# Shaping a nanobody against a Trm112 family protein

The starting design is a nanobody that rests against a helix and neighbouring loops of its target, a Trm112 family protein, mostly through its CDR2 loop. All structures and outcomes here are computed, with each change judged from a predicted interface rather than measured.

Target: MNSELLEIICCPETKQELLLAERDVVRKINRSIRDGAIKNRGGETVKERIDGGLIRKDGTVLYPIRKDIPILLIDESIKL

Starting nanobody: QVQLQESGGGLVQAGGSLKLSCTASGLTSRILAMGWFRQIARKKREFVASINLIVGRTNYLDSVKGRFIISRDDAKNTLYLQMNSLKPEDTAVYYCAATTELGVLYSEEDYDYWGQGTQVTVSS

Computed backbone of the complex, before any changes:
Amino acid sequence: MNSELLEIICCPETKQELLLAERDVVRKINRSIRDGAIKNRGGETVKERIDGGLIRKDGTVLYPIRKDIPILLIDESIKL
Amino acid sequence: QVQLQESGGGLVQAGGSLKLSCTASGLTSRILAMGWFRQIARKKREFVASINLIVGRTNYLDSVKGRFIISRDDAKNTLYLQMNSLKPEDTAVYYCAATTELGVLYSEEDYDYWGQGTQVTVSS
Repeated sequence: MNSELLEIICCPETKQELLLAERDVVRKINRSIRDGAIKNRGGETVKERIDGGLIRKDGTVLYPIRKDIPILLIDESIKL
Repeated sequence: QVQLQESGGGLVQAGGSLKLSCTASGLTSRILAMGWFRQIARKKREFVASINLIVGRTNYLDSVKGRFIISRDDAKNTLYLQMNSLKPEDTAVYYCAATTELGVLYSEEDYDYWGQGTQVTVSS
């Protein structure tokens, strides 16, 4: 993920700053995705692993990153 | 499929400290949050503290903030509650709880798995 992009993107819902998720967090989420334990805020079970994530500054929402593309859609986000 | 076992309870004088432990076994990879509840006499179990196992966010009952510290050892699948400056009103059976859901988890209904409880008695 390009660091300059991180300086200009924000949460589409609240405009809060987004922070790159640590590798351990991504690993834990991917484990839970594999086990079918993660639903996005649109109500769908997340079946595809993530390559990274952007966590809202309040720590309560993660936006997936797949193939270097941040998916900044409220319905695709994961409540933490 | 998840078993929780508390330990570390006992009798302590007011102003003293205890550290509770809760060891998780079974399908622990599904656990996304854990917490501590307590039951005073014949009342409902009340929320004490919680920890998010993905990002580490903690929450506390207001009356224990600054005195109790929840923490976890990932390698040992063990949850801790360090209880300092104990008061007689902290006397209760303390329960470890775990869930496979995320979010802010204050109610008994939010937790899927429970331990058997450990008695903490604080004498004045």

Numbering runs sequentially along each chain, not by an antibody scheme. In the binder's CDR2, I54 lies against the target's helical K28 and I29, L53 makes a backbone hydrogen bond to K28, and R57 hydrogen-bonds to the backbone of target G59 and L80. The binder's framework D74 forms a salt bridge with K28, and L102 in CDR3 leans on L80. This is our first working design, the one each new design is built from and compared with.

## 1. T99A

Q: What happens when a CDR3 threonine shrinks to alanine?

A: T99A is predicted to bind more tightly, and it joins the working design. Neither residue touches the target consistently, so the effect is probably indirect, perhaps a shift in how the loops sit. Binder S29 now rests on target D35, V55 meets L80, and L102 gains a backbone hydrogen bond to K79. Target K28 loses its bonds to binder L53 and D74.

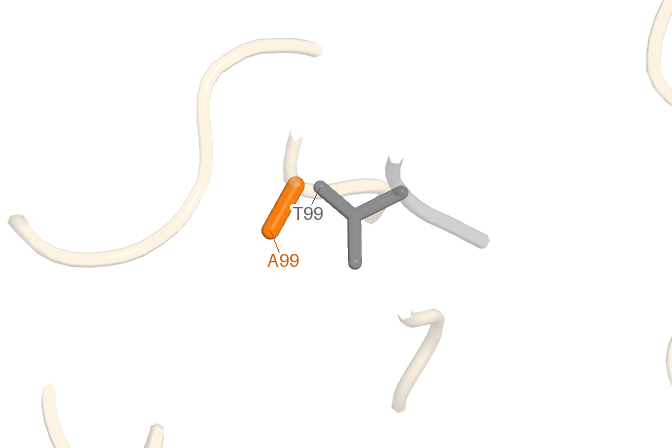
T99A, with no target residue close enough to draw; close-ups show the old side chain in gray, the new one in orange and target residues in blue. Each close-up shows one of several predicted models, with close polar atoms joined by dashes; the discussion ignores those that don't recur across predictions.

## 2. R30H/V55F

Q: How do rings fare at position 30 in CDR1 and position 55 in CDR2?

A: With R30H/V55F, predicted binding is much weaker, and no reliable pose emerges. In the working design, binder R30 hydrogen-bonds to the backbone of target G36 and touches A37, while V55 sits against V25 and L80. Phenylalanine may be too large for that spot, but this pair cannot tell us which change is responsible.

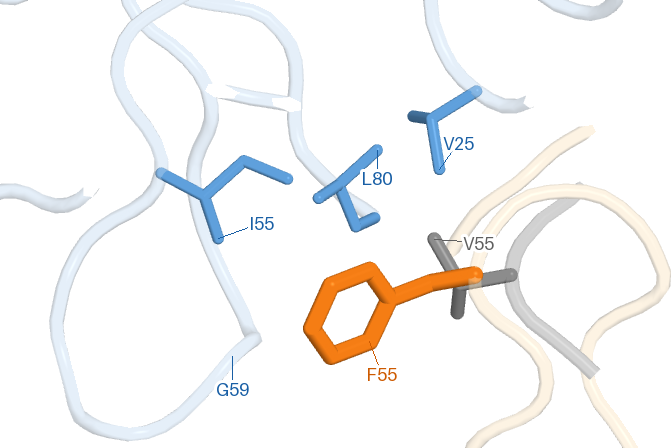
V55F, shown with target V25, I55, G59 and L80.

## 3. L53T/E101L

Q: What if CDR2 gains a polar residue while CDR3 loses a charge?

A: L53T/E101L is expected to hurt badly. Binder position 53 only grazes target K28 either way, and position 101 has no lasting contact. Elsewhere, binder S29 and R30 form hydrogen bonds to target D35 and the D74 salt bridge returns, but V55 leaves L80 and L102 loses its bond to K79. Those losses may outweigh the gains, though neither change can be singled out.

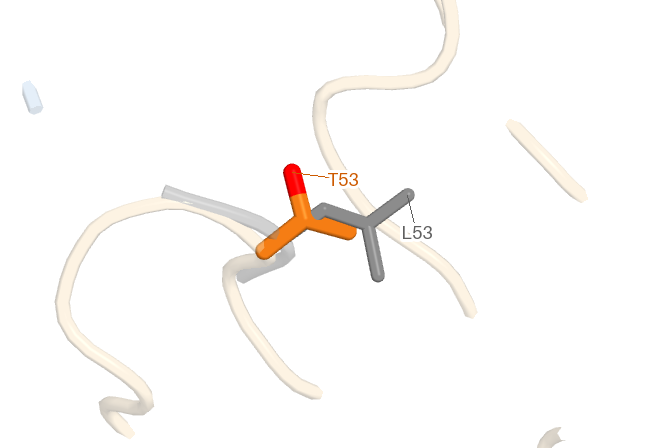
L53T, with no target residue near enough to show.

## 4. G56D

Q: What does an aspartate do in place of a CDR2 glycine?

A: Predicted binding is improved by G56D, so we keep it. The glycine had no stable contact, whereas binder D56 forms a salt bridge with K28 on the target helix. It also comes near the target's negatively charged D24, but the attraction to lysine apparently outweighs that repulsion.

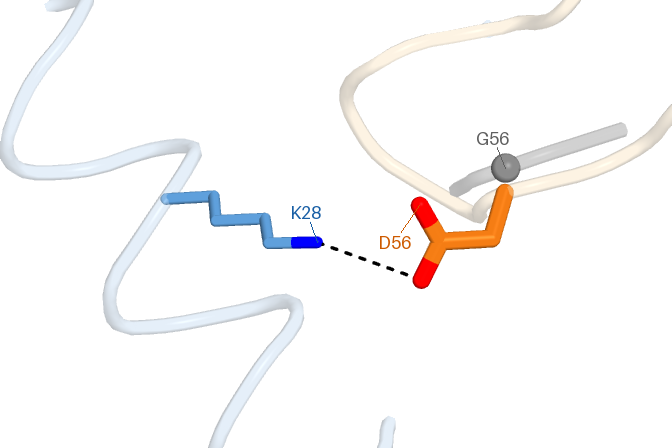
G56D beside target K28.

## 5. V55Q

Q: How does glutamine compare with valine at binder position 55?

A: V55Q is predicted to bind far more weakly. The valine lies against target V25, while glutamine touches L80 instead. Both partners are hydrophobic, so a longer side chain ending in a polar amide is probably a poor match. Together with design 2, this suggests a site suited to something small and nonpolar.

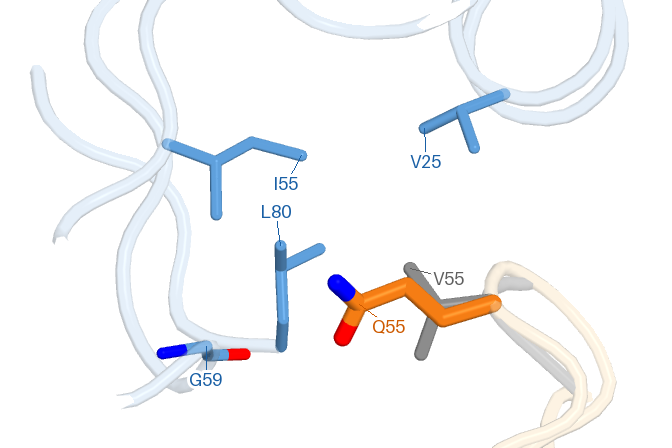
V55Q among target V25, I55, G59 and L80.

## 6. I54V/D56G

Q: What follows from trimming two CDR2 side chains?

A: I54V/D56G sharply reduces predicted binding. Binder I54 spans target K28 and I29, but the shorter valine reaches only I29. Going back to glycine at 56 also removes the salt bridge to K28. That lysine offers both a greasy stem and a charged tip, and this design lets go of both, which likely explains the drop.

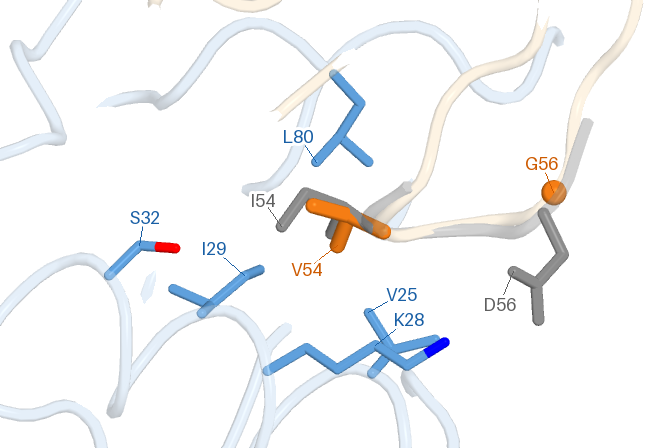
I54V/D56G, with target V25, K28, I29, S32 and L80.

## 7. R57L

Q: What happens when leucine replaces the CDR2 arginine?

A: R57L is expected to hurt severely, leaving no trustworthy pose. Binder R57 hydrogen-bonds to the backbone of target G59 and L80, linking a loop to the end of the chain. Leucine is shorter and has no side-chain donors, so it probably removes an anchor.

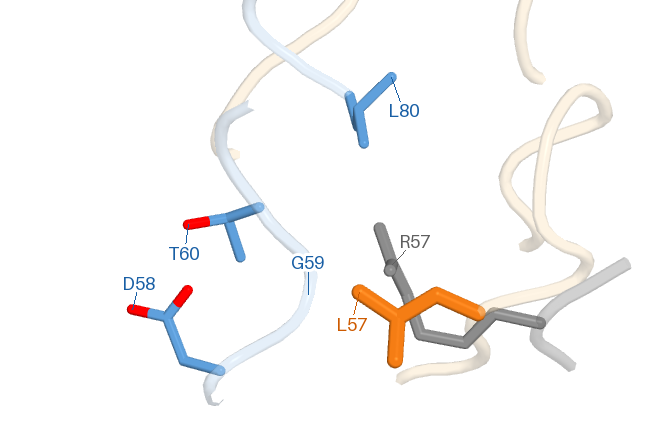
R57L, with target D58, G59, T60 and L80.

## 8. L102V

Q: How does a smaller hydrophobic residue do at CDR3 position 102?

A: Predicted binding is weaker with L102V. Valine touches target K79 and L80, but lacks the backbone hydrogen bond that binder L102 makes to K79. A side chain can influence a backbone bond by setting how the loop sits, and valine's branch close to the main chain may do that here.

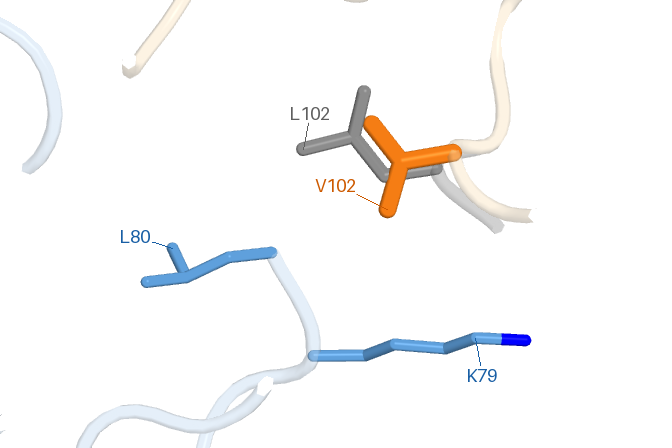
L102V next to target K79 and L80.

## 9. S29R

Q: What does arginine do at CDR1 position 29, near the target's D35?

A: S29R is expected to hurt. The binder's serine rests on D35, while arginine finds no steady partner despite the opposite charge. Binder R30 now touches target R31 and S32, bringing two positive side chains together. The larger residue seems to shift CDR1 into a less favorable position.

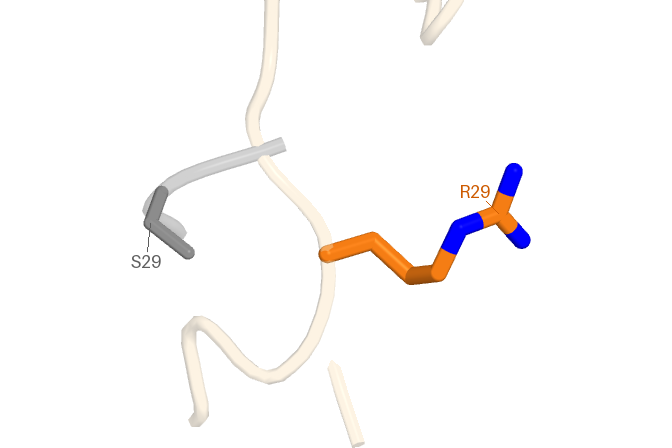
S29R, with the old binder laid onto the new pose and no target residue close enough to draw.

## 10. N52V

Q: What if the CDR2 asparagine near target L80 becomes hydrophobic?

A: N52V is predicted to bind much more weakly. Valine does settle against L80, which asparagine only brushes. Binder E101 also gains a salt bridge to target K39, and S29 trades packing on D35 for a hydrogen bond. However, binder I54 and D56 both lose hold of target K28. The asparagine may help shape CDR2 so that those residues can reach the helix.

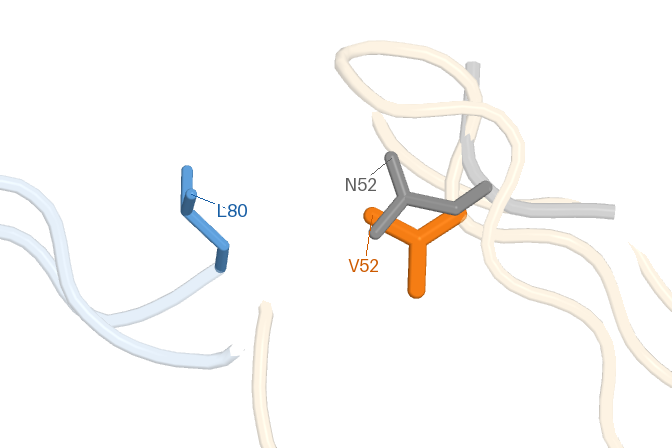
N52V beside target L80.

## 11. L53F

Q: How does an aromatic ring fare at CDR2 position 53?

A: L53F is expected to help, and it enters the working design. The contacts do not explain why. Like leucine, phenylalanine hardly touches target K28, and the only new feature is binder R72 approaching that lysine, a pairing of like charges.

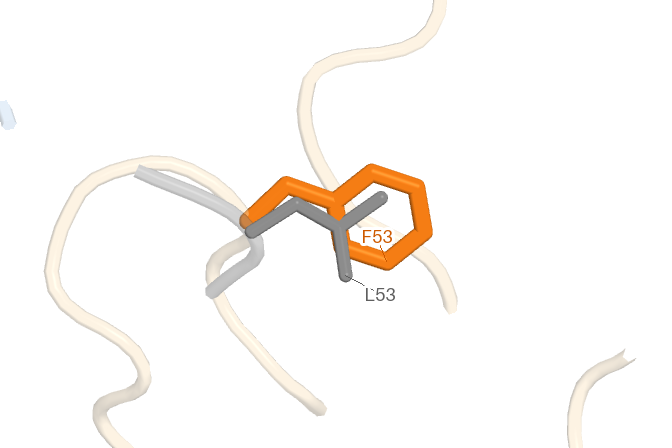
L53F, with no target residue within drawing range.

## 12. F53L/Y111F

Q: What if position 53 returns to leucine and a CDR3 tyrosine loses its hydroxyl?

A: F53L/Y111F reduces predicted binding. Binder position 53 still just skims target K28, position 111 has no regular contact with either residue, and binder R72 moves away from K28. Undoing design 11 could account for the result, so the effect of Y111F remains unknown.

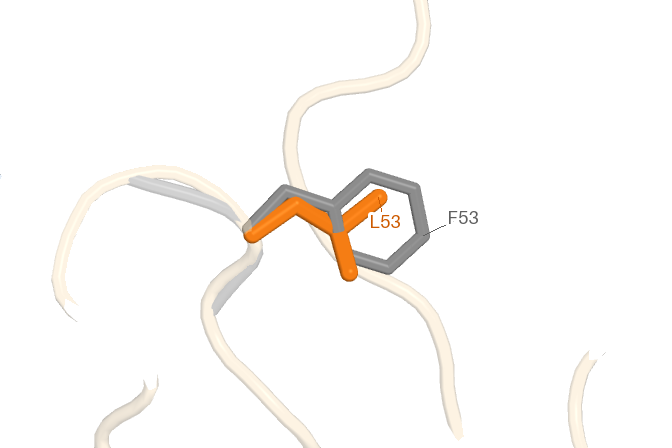
F53L, with no target residue close enough to appear.

## 13. R30H/V104P

Q: What comes of pairing histidine in CDR1 with proline in CDR3?

A: Predicted binding is stronger with R30H/V104P, and both changes are carried forward. Binder H30 keeps the arginine's contact with target A37 and adds a hydrogen bond to the backbone of D35. Position 104 has no steady contact before or after, but binder E101 gains a salt bridge with target K79, perhaps because proline stiffens CDR3.

The credit cannot be divided between the two. Still, histidine is tolerated here, which makes V55F the likelier problem in design 2.

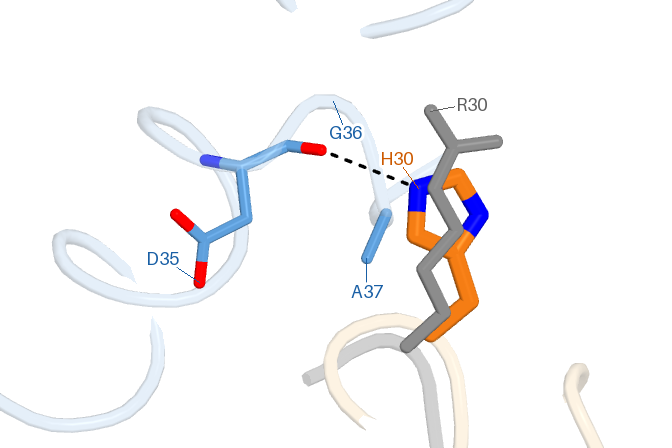
R30H, with target D35, G36 and A37.

## 14. L102F

Q: How does a larger hydrophobic residue do at binder position 102?

A: L102F weakens predicted binding considerably. Like leucine, the ring contacts target K79 and L80, but the backbone hydrogen bond to K79 disappears. Binder E101 also loses its salt bridge, V55 leaves L80, and D56 moves away from target D24. The extra bulk may be prying this end of the interface apart.

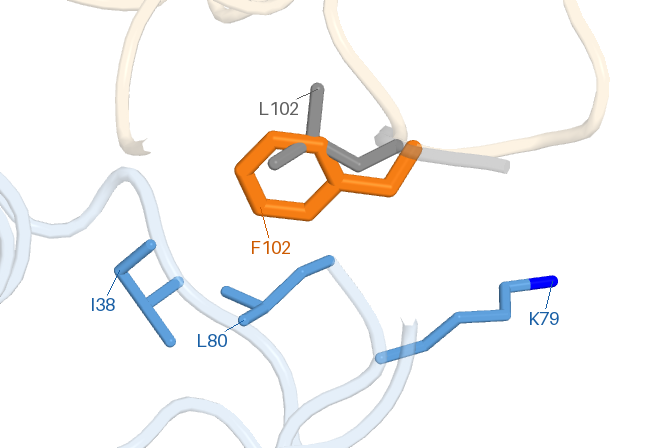
L102F, with target I38, K79 and L80.

## 15. L102E

Q: What about a negative charge at 102, given the target's nearby lysines?

A: L102E is predicted to bind far more weakly, and the model finds no dependable pose. The leucine's packing against target K79 and L80 is a nonpolar job, and burying a carboxylate there is probably costly. With valine and phenylalanine also trailing leucine, both shape and hydrophobicity appear to matter.

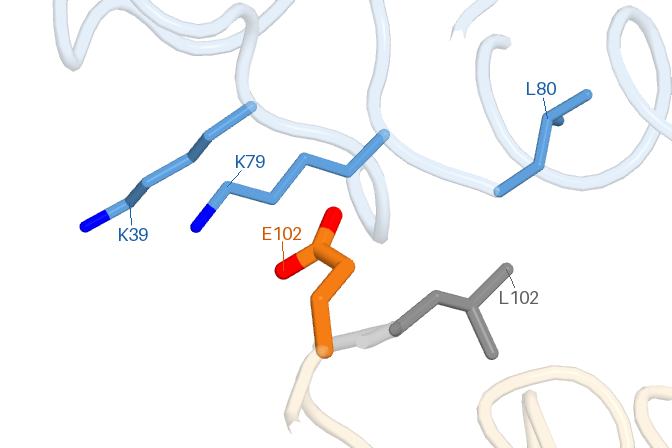
L102E, with target K39, K79 and L80.

## 16. S29A

Q: What happens when binder S29 loses its hydroxyl?

A: Predicted binding is essentially unchanged by S29A, and the working design keeps serine. Alanine rests on target D35 just as serine does. Set beside design 9, this suggests that small size matters more here than the ability to hydrogen-bond.

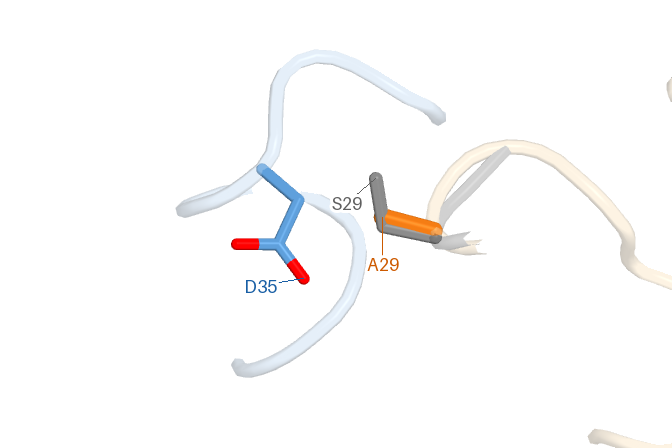
S29A beside target D35.

## 17. F53I

Q: How does isoleucine compare with phenylalanine at binder position 53?

A: F53I is expected to hurt. Isoleucine makes a backbone hydrogen bond to target K28, which phenylalanine scarcely contacts. Yet binder L32 comes off target I38, and E101 loses its salt bridge to K79. The ring may help by positioning the surrounding loops.

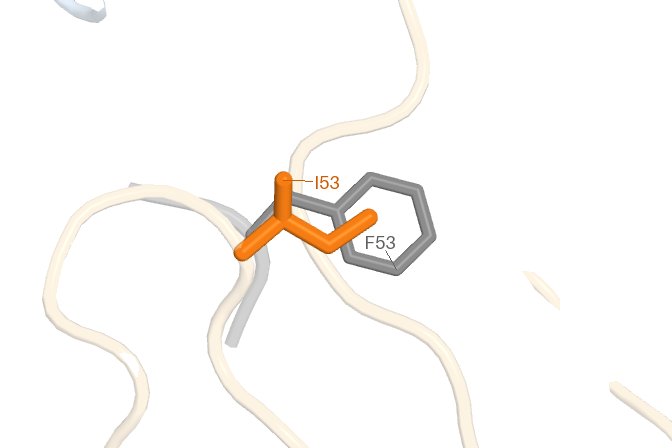
F53I, with no target residue near enough to draw.

## 18. L32F/D56Y

Q: How do aromatics fare at position 32 in CDR1 and position 56 in CDR2?

A: L32F/D56Y greatly reduces predicted binding, and no convincing pose remains. Binder L32 normally lies against target I38, where a ring may not fit. Tyrosine at 56 removes the charge near target D24, but also the one that pairs with K28. Either change, or both, could be responsible.

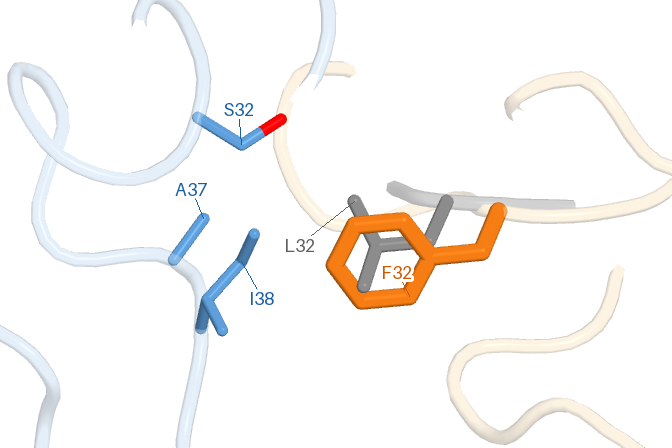
L32F, with target S32, A37 and I38.

## The resulting nanobody

The best overall is design 13, which carries R30H/L53F/G56D/T99A/V104P. It is predicted to bind much more tightly than the starting design, and its interface is modelled with confidence.

Final nanobody: QVQLQESGGGLVQAGGSLKLSCTASGLTSHILAMGWFRQIARKKREFVASINFIVDRTNYLDSVKGRFIISRDDAKNTLYLQMNSLKPEDTAVYYCAAATELGPLYSEEDYDYWGQGTQVTVSS

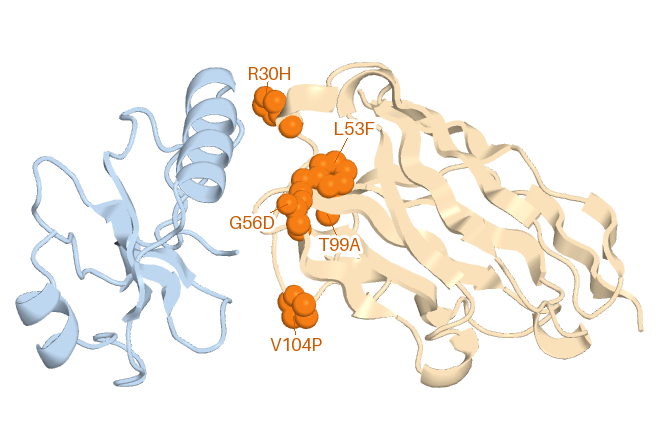
The whole final complex, with the target in pale blue, the binder in pale orange and side chains that differ from the start as orange spheres.

## What this target wants

Along the target helix, the predictions favor a binder that holds K28 in two ways, with I54 against it and neighbouring I29, and an acidic D56 at its charged tip. Binder position 55 suits a compact hydrophobic residue facing target V25 and L80, and R57 supplies donors for the backbone of G59 and L80.

At the target's K79 and L80, leucine is the best of the residues tried at binder position 102, with E101 adding a salt bridge. Across target D35 to I38, the favored CDR1 has a small residue at 29, histidine at 30 and leucine at 32. Binder A99, F53 and possibly P104 seem to contribute indirectly.

The predictions argue against glutamine or probably a ring at binder position 55, arginine at 29, valine at 52, leucine at 57, and a smaller, bulkier or acidic residue at 102. They also warn against accepting a new contact that costs the hold on target K28 or K79.